The starting design is a nanobody directed at probable prefoldin subunit 6 from Eumetazoa.

Target sequence: MTEEIQMNLKTEMDKYKQVERDYHKALSQRQQLDGQLNENIAVKKELDLLKSQDDVFKLIGPVLIKQDLEEAKQNVSKRMEYISSELKRVEELIASLDKKQDMHQETLEKYQQMFQQAQIKASLNQPKA

Starting nanobody: DVQLVESGGGSVQAGGSLRLSCAASGRTVRKYVMAWFRQAPGKEREFVVAINALLGETSYADSVKGRFTISVDNAKDTVYLQMNSLKPEDTAVYYCAAGKHWSSDENYYRYWGLGTQVTVSS

Computed backbone of the complex, before any changes:
Amino acid sequence: MTEEIQMNLKTEMDKYKQVERDYHKALSQRQQLDGQLNENIAVKKELDLLKSQDDVFKLIGPVLIKQDLEEAKQNVSKRMEYISSELKRVEELIASLDKKQDMHQETLEKYQQMFQQAQIKASLNQPKA
Amino acid sequence: DVQLVESGGGSVQAGGSLRLSCAASGRTVRKYVMAWFRQAPGKEREFVVAINALLGETSYADSVKGRFTISVDNAKDTVYLQMNSLKPEDTAVYYCAAGKHWSSDENYYRYWGLGTQVTVSS
């Protein structure tokens, strides 16, 4: 019985740690996507200030290539839509991992309480020295 | 709803010691990662230490390793920060924080105390 409780604790601690790792990975993904979105928002604002006679260039490797202004605006907008869709997916993953972590935390608390009670029973039945 | 109340702050000479307490509510210490942050005047709030009592794991900022020790009393739902070998640069308001996830980033912590002042004189 005590050995079973210890094994269940170990298993649940491992699951808790795995969810924690997955959560941090998802948050890192969200931070990266947020940064990319903010960059594209800034680019979109600059493009929206330009007039048709202004030149727009895109850096491809070491080379600057002239671009059509409306095509540049459309490309940035499409990239922003993609990033927003990915942010939604990552936000849903984070919410799911939060729920999983809550479940593992509750299970861990139960096993820790059971283990503590088993330890108290064992100490009460053991003669000192 | 979680409430955190810090205590134990004060003034001390360099090289001295202080022990901070963070009294929590709602069985917080065993449910959450507990952390201490500090903020000196005119500076950003910085990470000091975090503990996950479920896992028995701690992480310290490099600037306080070997001098500060975090501990918990689950029965009293209280976290302690023992600060030894205090330096003038440790002068700050110290905040207790609680969050679901392990991090040195303050944005991971949902619940915050109001802080307790620690002043270390030369």
């Amino acid at each position: 019985m005590t050995e079973e409780i210890q094994m269940n604790l170990k298993t649940e601690m491992d699951k808790y740690k795995q969810v924690e790792r997955d959560y941090h990975k998802a948050l890192s993904q969200r931070q990266q996507l947020d940064g990319q979105l903010n960059e594209n928002i800034a680019v979109k604002k600059e493009l929206d200030l330009l007039k048709s006679q202004d030149d727009v260039f895109k850096l491809i490797g070491p080379v600057l290539i002239k671009q059509d202004l409306e095509e540049a605006k459309q490309n940035v907008s499409k990239r922003m839509e993609y990033i927003s869709s990915e942010l939604k997916r990552v936000e849903e993953l984070i919410a799911s991992l939060d729920k999983k972590q809550d479940m593992h935390q509750e299970t861990l608390e139960k096993y820790q309480q059971m283990f503590q009670q088993a330890q108290i029973k064992a100490s009460l039945n053991q003669p000192k020295a | 709803d979680v409430q955190l109340v810090e205590s134990g702050g004060g003034s001390v000479q360099a090289g001295g010691s202080l022990r901070l307490s963070c009294a929590a509510s709602g069985r917080t210490v065993r449910k959450y990662v507990m952390a201490w942050f500090r903020q000196a005047p005119g500076k950003e709030r910085e990470f000091v230490v975090a503990i996950n009592a479920l896992l028995g794991e701690t992480s310290y900022a490099d600037s306080v390793k070997g001098r500060f020790t975090i501990s918990v009393d689950n029965a009293k739902d209280t976290v302690y920060l023992q600060m030894n070998s205090l330096k003038p640069e440790d002068t700050a308001v110290y905040y207790c924080a609680a969050g679901k996830h392990w991090s040195s980033d303050e944005n991971y912590y949902r619940y915050w105390g109001l802080g307790t002042q620690v002043t270390v004189s030369s």

Residues are numbered sequentially along each chain, not by an antibody scheme. All structures and binding effects here are computed, and none has been measured.

The nanobody sets its three binding loops against the target's helices. CDR1 reaches target Q105 and E109, while CDR2 lays two leucines around target Y16. CDR3 meets target Y23, H24 and L27 and the acidic E20, D98 and D102. Each design is compared with the parent sequence, meaning the best one so far.

Problem: What follows from swapping Y to H at position 32 in CDR1 and L to S at position 54 in CDR2?

Solution: The design ranks worse. Binder Y32 only grazes target Q105, but L54 rests against target Y16, Q105 and L108, and its backbone hydrogen-bonds to Q112. The variant cannot be placed reliably. Lost hydrophobic packing is a plausible cause, though either swap could contribute.

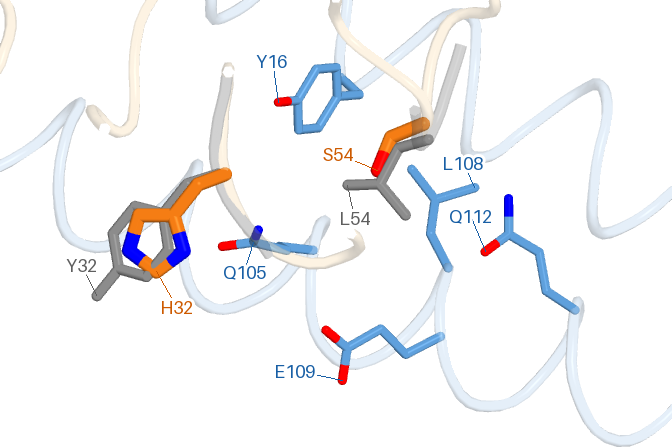
L to S at 54 and Y to H at 32 are overlaid on the parent's pose, with old side chains gray, new ones orange, and target residues, including Y16, Q105 and L108, blue. Here and below, any dashes link polar atoms that lie close in one sampled model; only those that persist from model to model count as bonds in the text.

Problem: How does L to Q at position 54 fare alone?

Solution: Predicted binding is reduced, and no dependable pose emerges. A polar amide probably substitutes poorly for leucine against the target's Y16 ring and L108.

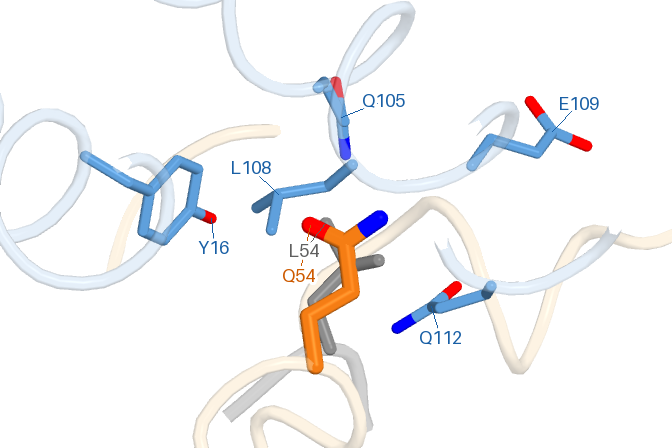
L to Q at 54 appears beside target Y16, Q105 and L108.

Problem: What about K to Y at position 31 in CDR1, with W to R at position 102 in CDR3?

Solution: The pair is predicted to be harmful. Binder K31 lies against target E109 and hydrogen-bonds to Q105, while binder W102 bonds to target E20 and H24. These are backbone bonds, which other residues could also make, and the variant's placement is uncertain, so the cause is unclear.

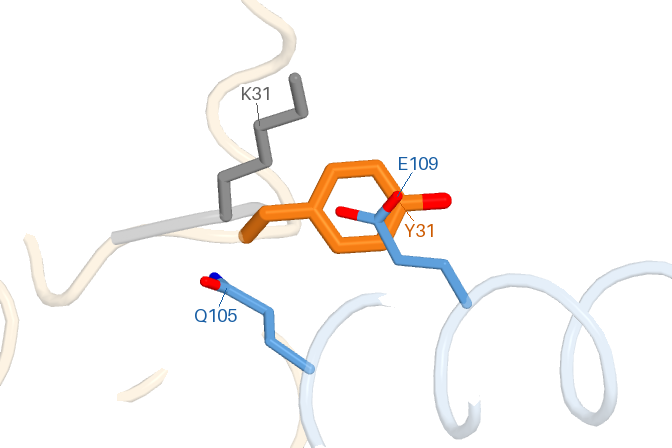
K to Y at 31 is overlaid on the parent's pose near target Q105 and E109.

Problem: How does CDR2 take L to Y at position 54 and L to F at position 55?

Solution: This design is predicted to bind worse and has no reliable pose. In the parent sequence both leucines touch target Y16, with L55 also covering target M13 and K17. Rigid, bulkier rings may fit badly at one or both positions.

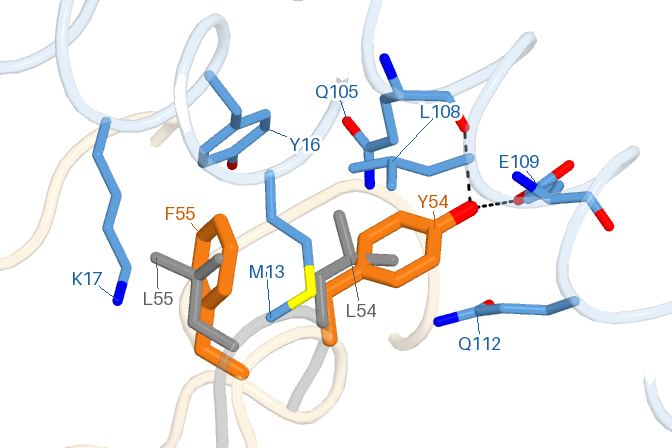
L to Y at 54 and L to F at 55 appear with target M13, Y16, K17 and L108.

Problem: What does H to S at position 101 in CDR3 do?

Solution: Predicted binding is improved, and the swap is kept. Histidine hydrogen-bonds to target E20 and D98 and presses against E20, Y23 and Q101, whereas serine simply touches target H24. However, neighboring binder K100 gains packing against target Y23 and Q101, plus a backbone hydrogen bond to the latter. The smaller residue may let the loop settle more favorably.

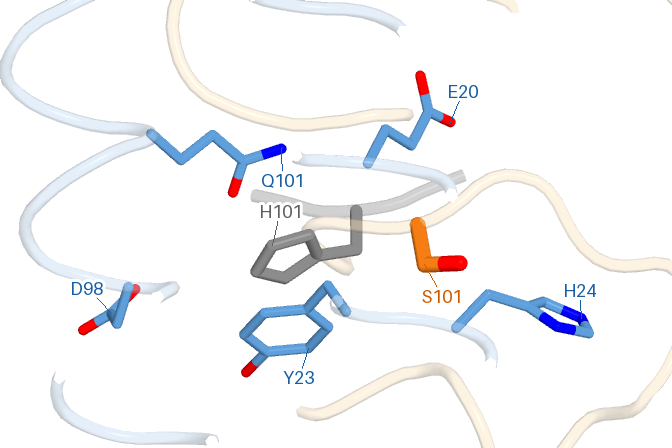
H to S at 101 is shown among target E20, Y23, H24, D98 and Q101.

Problem: What happens with L to A at position 54?

Solution: The design ranks worse, with its placement unresolved. Alanine is nonpolar, but probably too short to span target Y16, Q105 and L108 as leucine does.

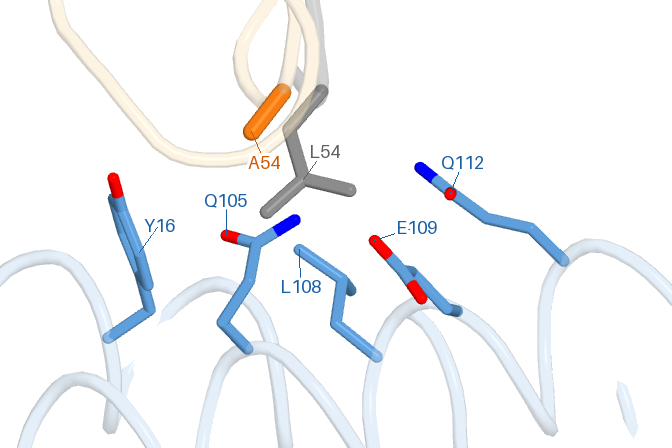
L to A at 54 appears beside target Y16, Q105 and L108.

Problem: How do M to I at position 34 in CDR1 and K to R at position 100 in CDR3 fare?

Solution: Together they rank better, and both enter the parent sequence. Neither residue at 34 makes lasting target contact. Arginine retains lysine's salt bridges to target D98 and D102 and its packing against Y23 and Q101, though the backbone bond to Q101 and packing against D98 go. Its broad charged group may suit the two acids, but the swaps are not tested separately.

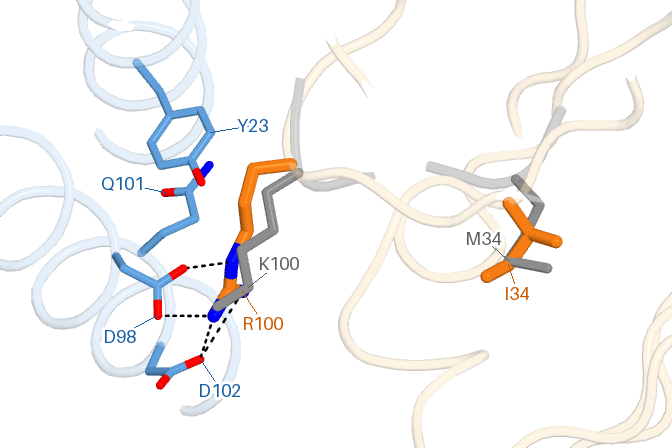
K to R at 100 and M to I at 34 appear with target Y23, D98, Q101 and D102.

Problem: What comes of R to S at position 100 with Y to N at position 108, both in CDR3?

Solution: Predicted binding is greatly reduced, and no trustworthy pose remains. Serine cannot form arginine's salt bridges, and asparagine lacks the ring that binder Y108 sets against target H24, L27 and S28. Either loss could matter.

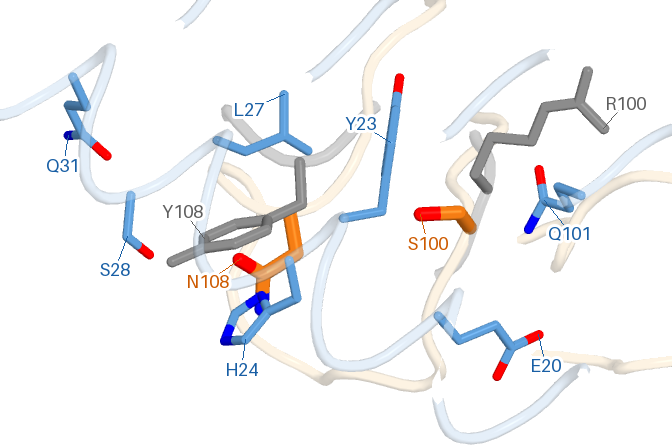
R to S at 100 and Y to N at 108 appear with target Y23, H24, L27 and S28.

Problem: And R to Y at position 100 with Y to L at position 108?

Solution: This design ranks far worse and cannot be positioned with confidence. Both new residues offer packing surface, but tyrosine brings no positive charge to target D98 and D102, and leucine may cover target H24, L27 and S28 less well.

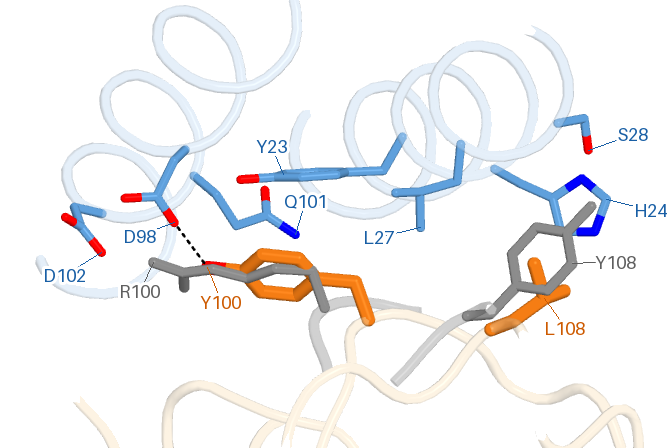
R to Y at 100 and Y to L at 108 appear with target H24, L27, D98 and D102.

Problem: What is the effect of N to L at position 52 in CDR2?

Solution: Predicted binding is essentially unchanged, so N52 stays. A hydrogen bond to target Y16 gives way to packing against the same residue, suggesting that this tyrosine accepts either kind of partner.

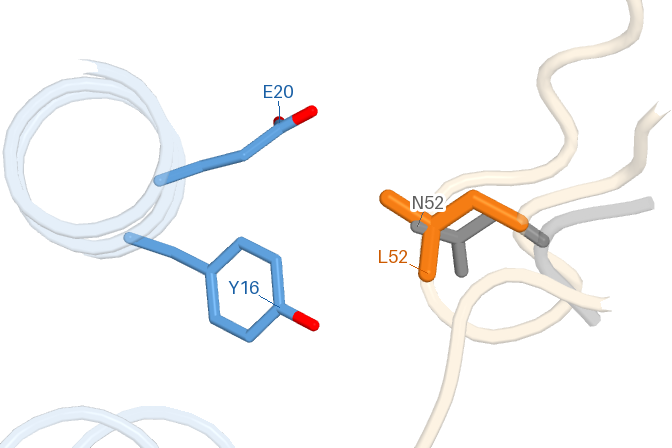
N to L at 52 is shown near target Y16 and E20.

Problem: How does R to F at position 100 fare with Y to Q at position 108?

Solution: The design is predicted to bind far worse, and its pose is uncertain. Phenylalanine cannot pair with the target's acids, and glutamine offers target L27 less nonpolar surface than tyrosine does. Their shares of the decline cannot be separated.

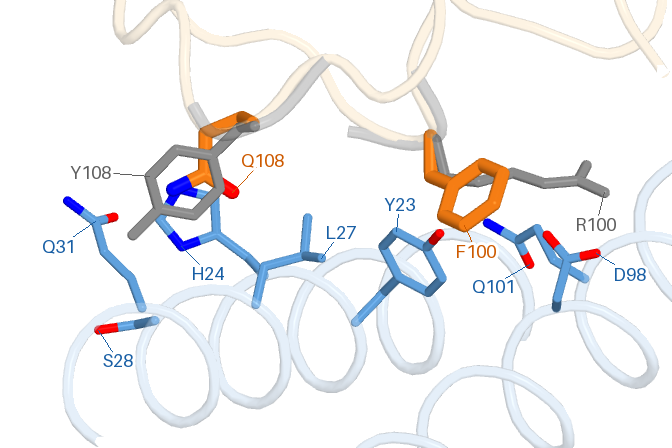
R to F at 100 and Y to Q at 108 are overlaid on the parent's pose near target Y23, H24, L27 and D98.

Problem: What do W to F at position 102 and S to D at position 104 do in CDR3?

Solution: They are predicted to be harmless, ranking about the same, and are not kept. Phenylalanine preserves the backbone bond to target E20, while position 104 has no persistent contact either way. Binder S101 gains a hydrogen bond to target H24 without evident net benefit.

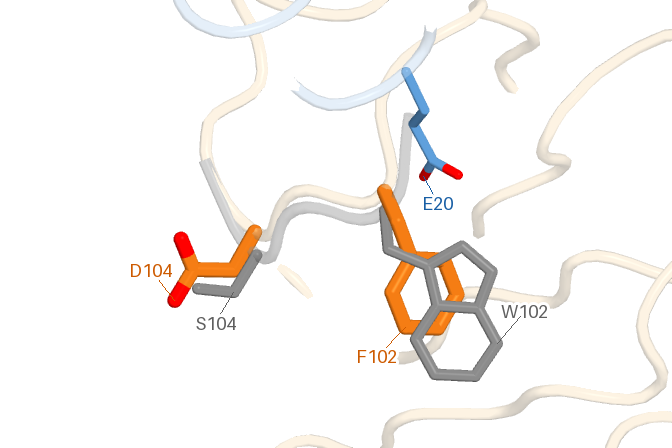
W to F at 102 and S to D at 104 appear with target E20.

Problem: What about S to V at position 101 and D to N at position 105, also in CDR3?

Solution: The pair is predicted to be helpful and is carried forward. Valine sits against target Y23 and H24, where serine meets E20 and H24. Binder N105 turns a faint contact with target Q31 into a hydrogen bond. Either gain may outweigh the loss of binder W102's backbone bond to target E20.

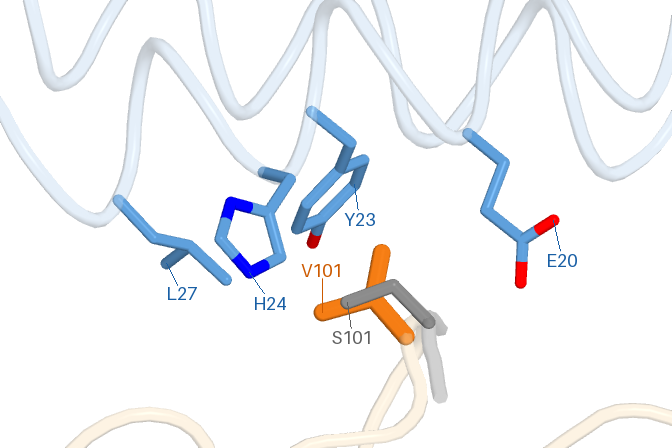
S to V at 101 is shown among target E20, Y23, H24 and L27.

Problem: How does CDR3 take R to L at position 100 and N to V at position 107?

Solution: The design ranks far worse and lacks a dependable pose. Binder N107 only brushes target R30 and Q31, so losing arginine's salt bridges is the likelier cause, though it is not isolated.

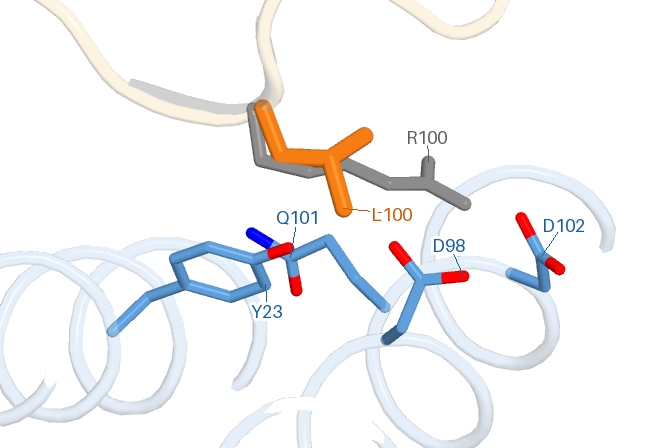
R to L at 100 is overlaid on the parent's pose near target Y23, D98 and D102.

Problem: What follows from W to N at position 102?

Solution: The design is predicted to bind better and becomes the parent sequence. Tryptophan by now only skims target E20 and H24, and asparagine just skims E20, so local contacts explain little. Binder N107 gains packing against target Q31, perhaps because the loop adjusts.

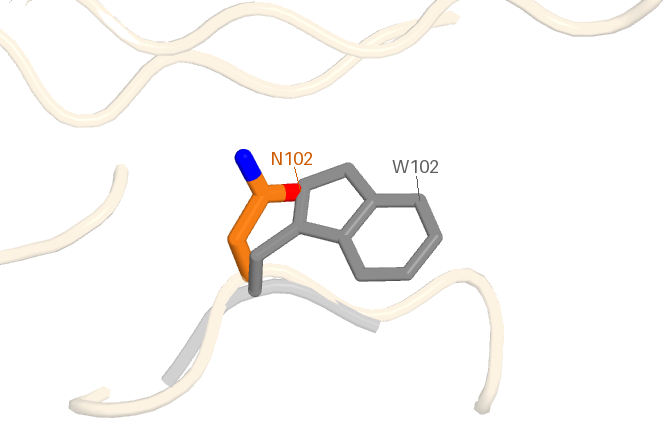
W to N at 102 is shown with no target residue close enough to draw.

Problem: What happens with L to N at position 55 in CDR2 and N to A at position 107 in CDR3?

Solution: Predicted binding is sharply reduced, leaving the pose unresolved. Binder L55 covers target M13 and Y16, a largely nonpolar patch that probably suits asparagine poorly. Alanine may also fall short of target Q31, which N107 reaches.

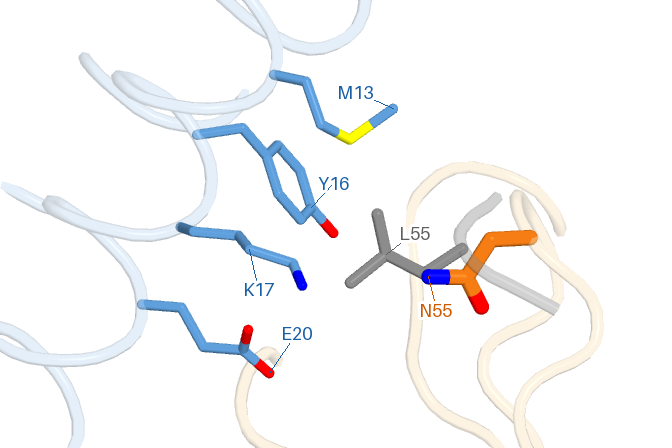
L to N at 55 is overlaid on the parent's pose near target M13, Y16 and K17.

Problem: How do L to R at position 54 and R to S at position 100 fare?

Solution: They are predicted to be very harmful, and the variant has no reliable placement. One puts charge where leucine meets target Y16, Q105 and L108, and the other removes the charge facing target D98 and D102. Both mismatches may contribute.

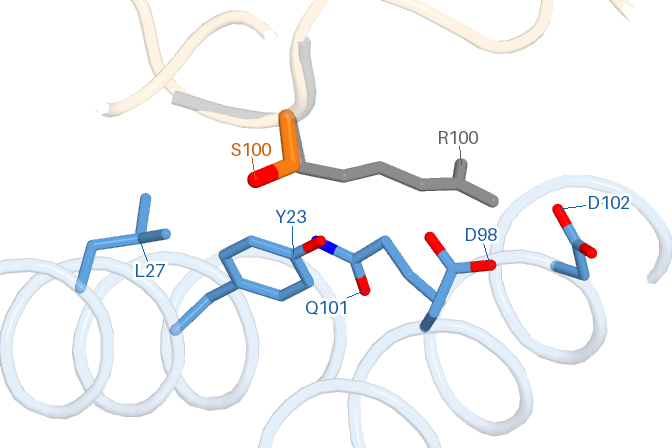
R to S at 100 is overlaid on the parent's pose near target Y23, D98 and D102.

The best design overall is: DVQLVESGGGSVQAGGSLRLSCAASGRTVRKYVIAWFRQAPGKEREFVVAINALLGETSYADSVKGRFTISVDNAKDTVYLQMNSLKPEDTAVYYCAAGRVNSSNENYYRYWGLGTQVTVSS

It carries M to I at position 34, K to R at 100, H to V at 101, W to N at 102 and D to N at 105. It ranks far better than the start, and its interface is predicted with moderate confidence.

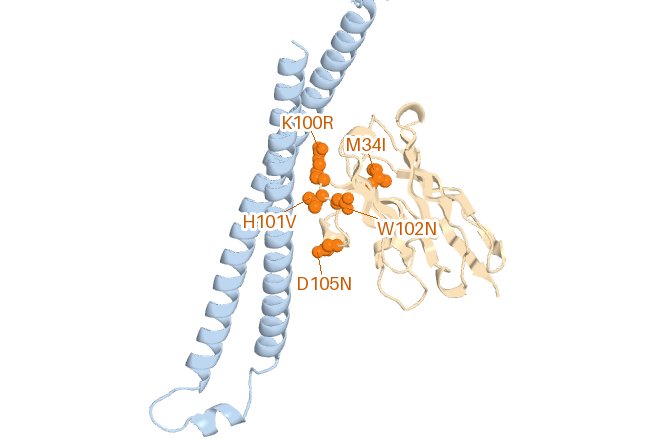
The final complex shows the target in pale blue and the binder in pale orange, with side chains that differ from the start as orange spheres.

For this target, the predictions favor leucines at binder positions 54 and 55, covering target M13, Y16, Q105 and L108, and arginine at 100, pairing with target D98 and D102. They also favor a compact residue such as valine at 101 and retaining tyrosine at 108, which together cover target Y23, H24, L27 and S28. Around this core, binder N105 and N107 meet target Q31, while binder R30 and E57 form salt bridges to target E109 and K17, although E57 also lies near the like-charged target E20. Binder position 52 accepts asparagine or leucine, and 102 needs no ring.

The predictions argue against shrinking binder L54 or making it polar. On the evidence of paired swaps only, they also discourage aromatic rings at both 54 and 55, an uncharged residue at 100, and replacing binder L55 or Y108.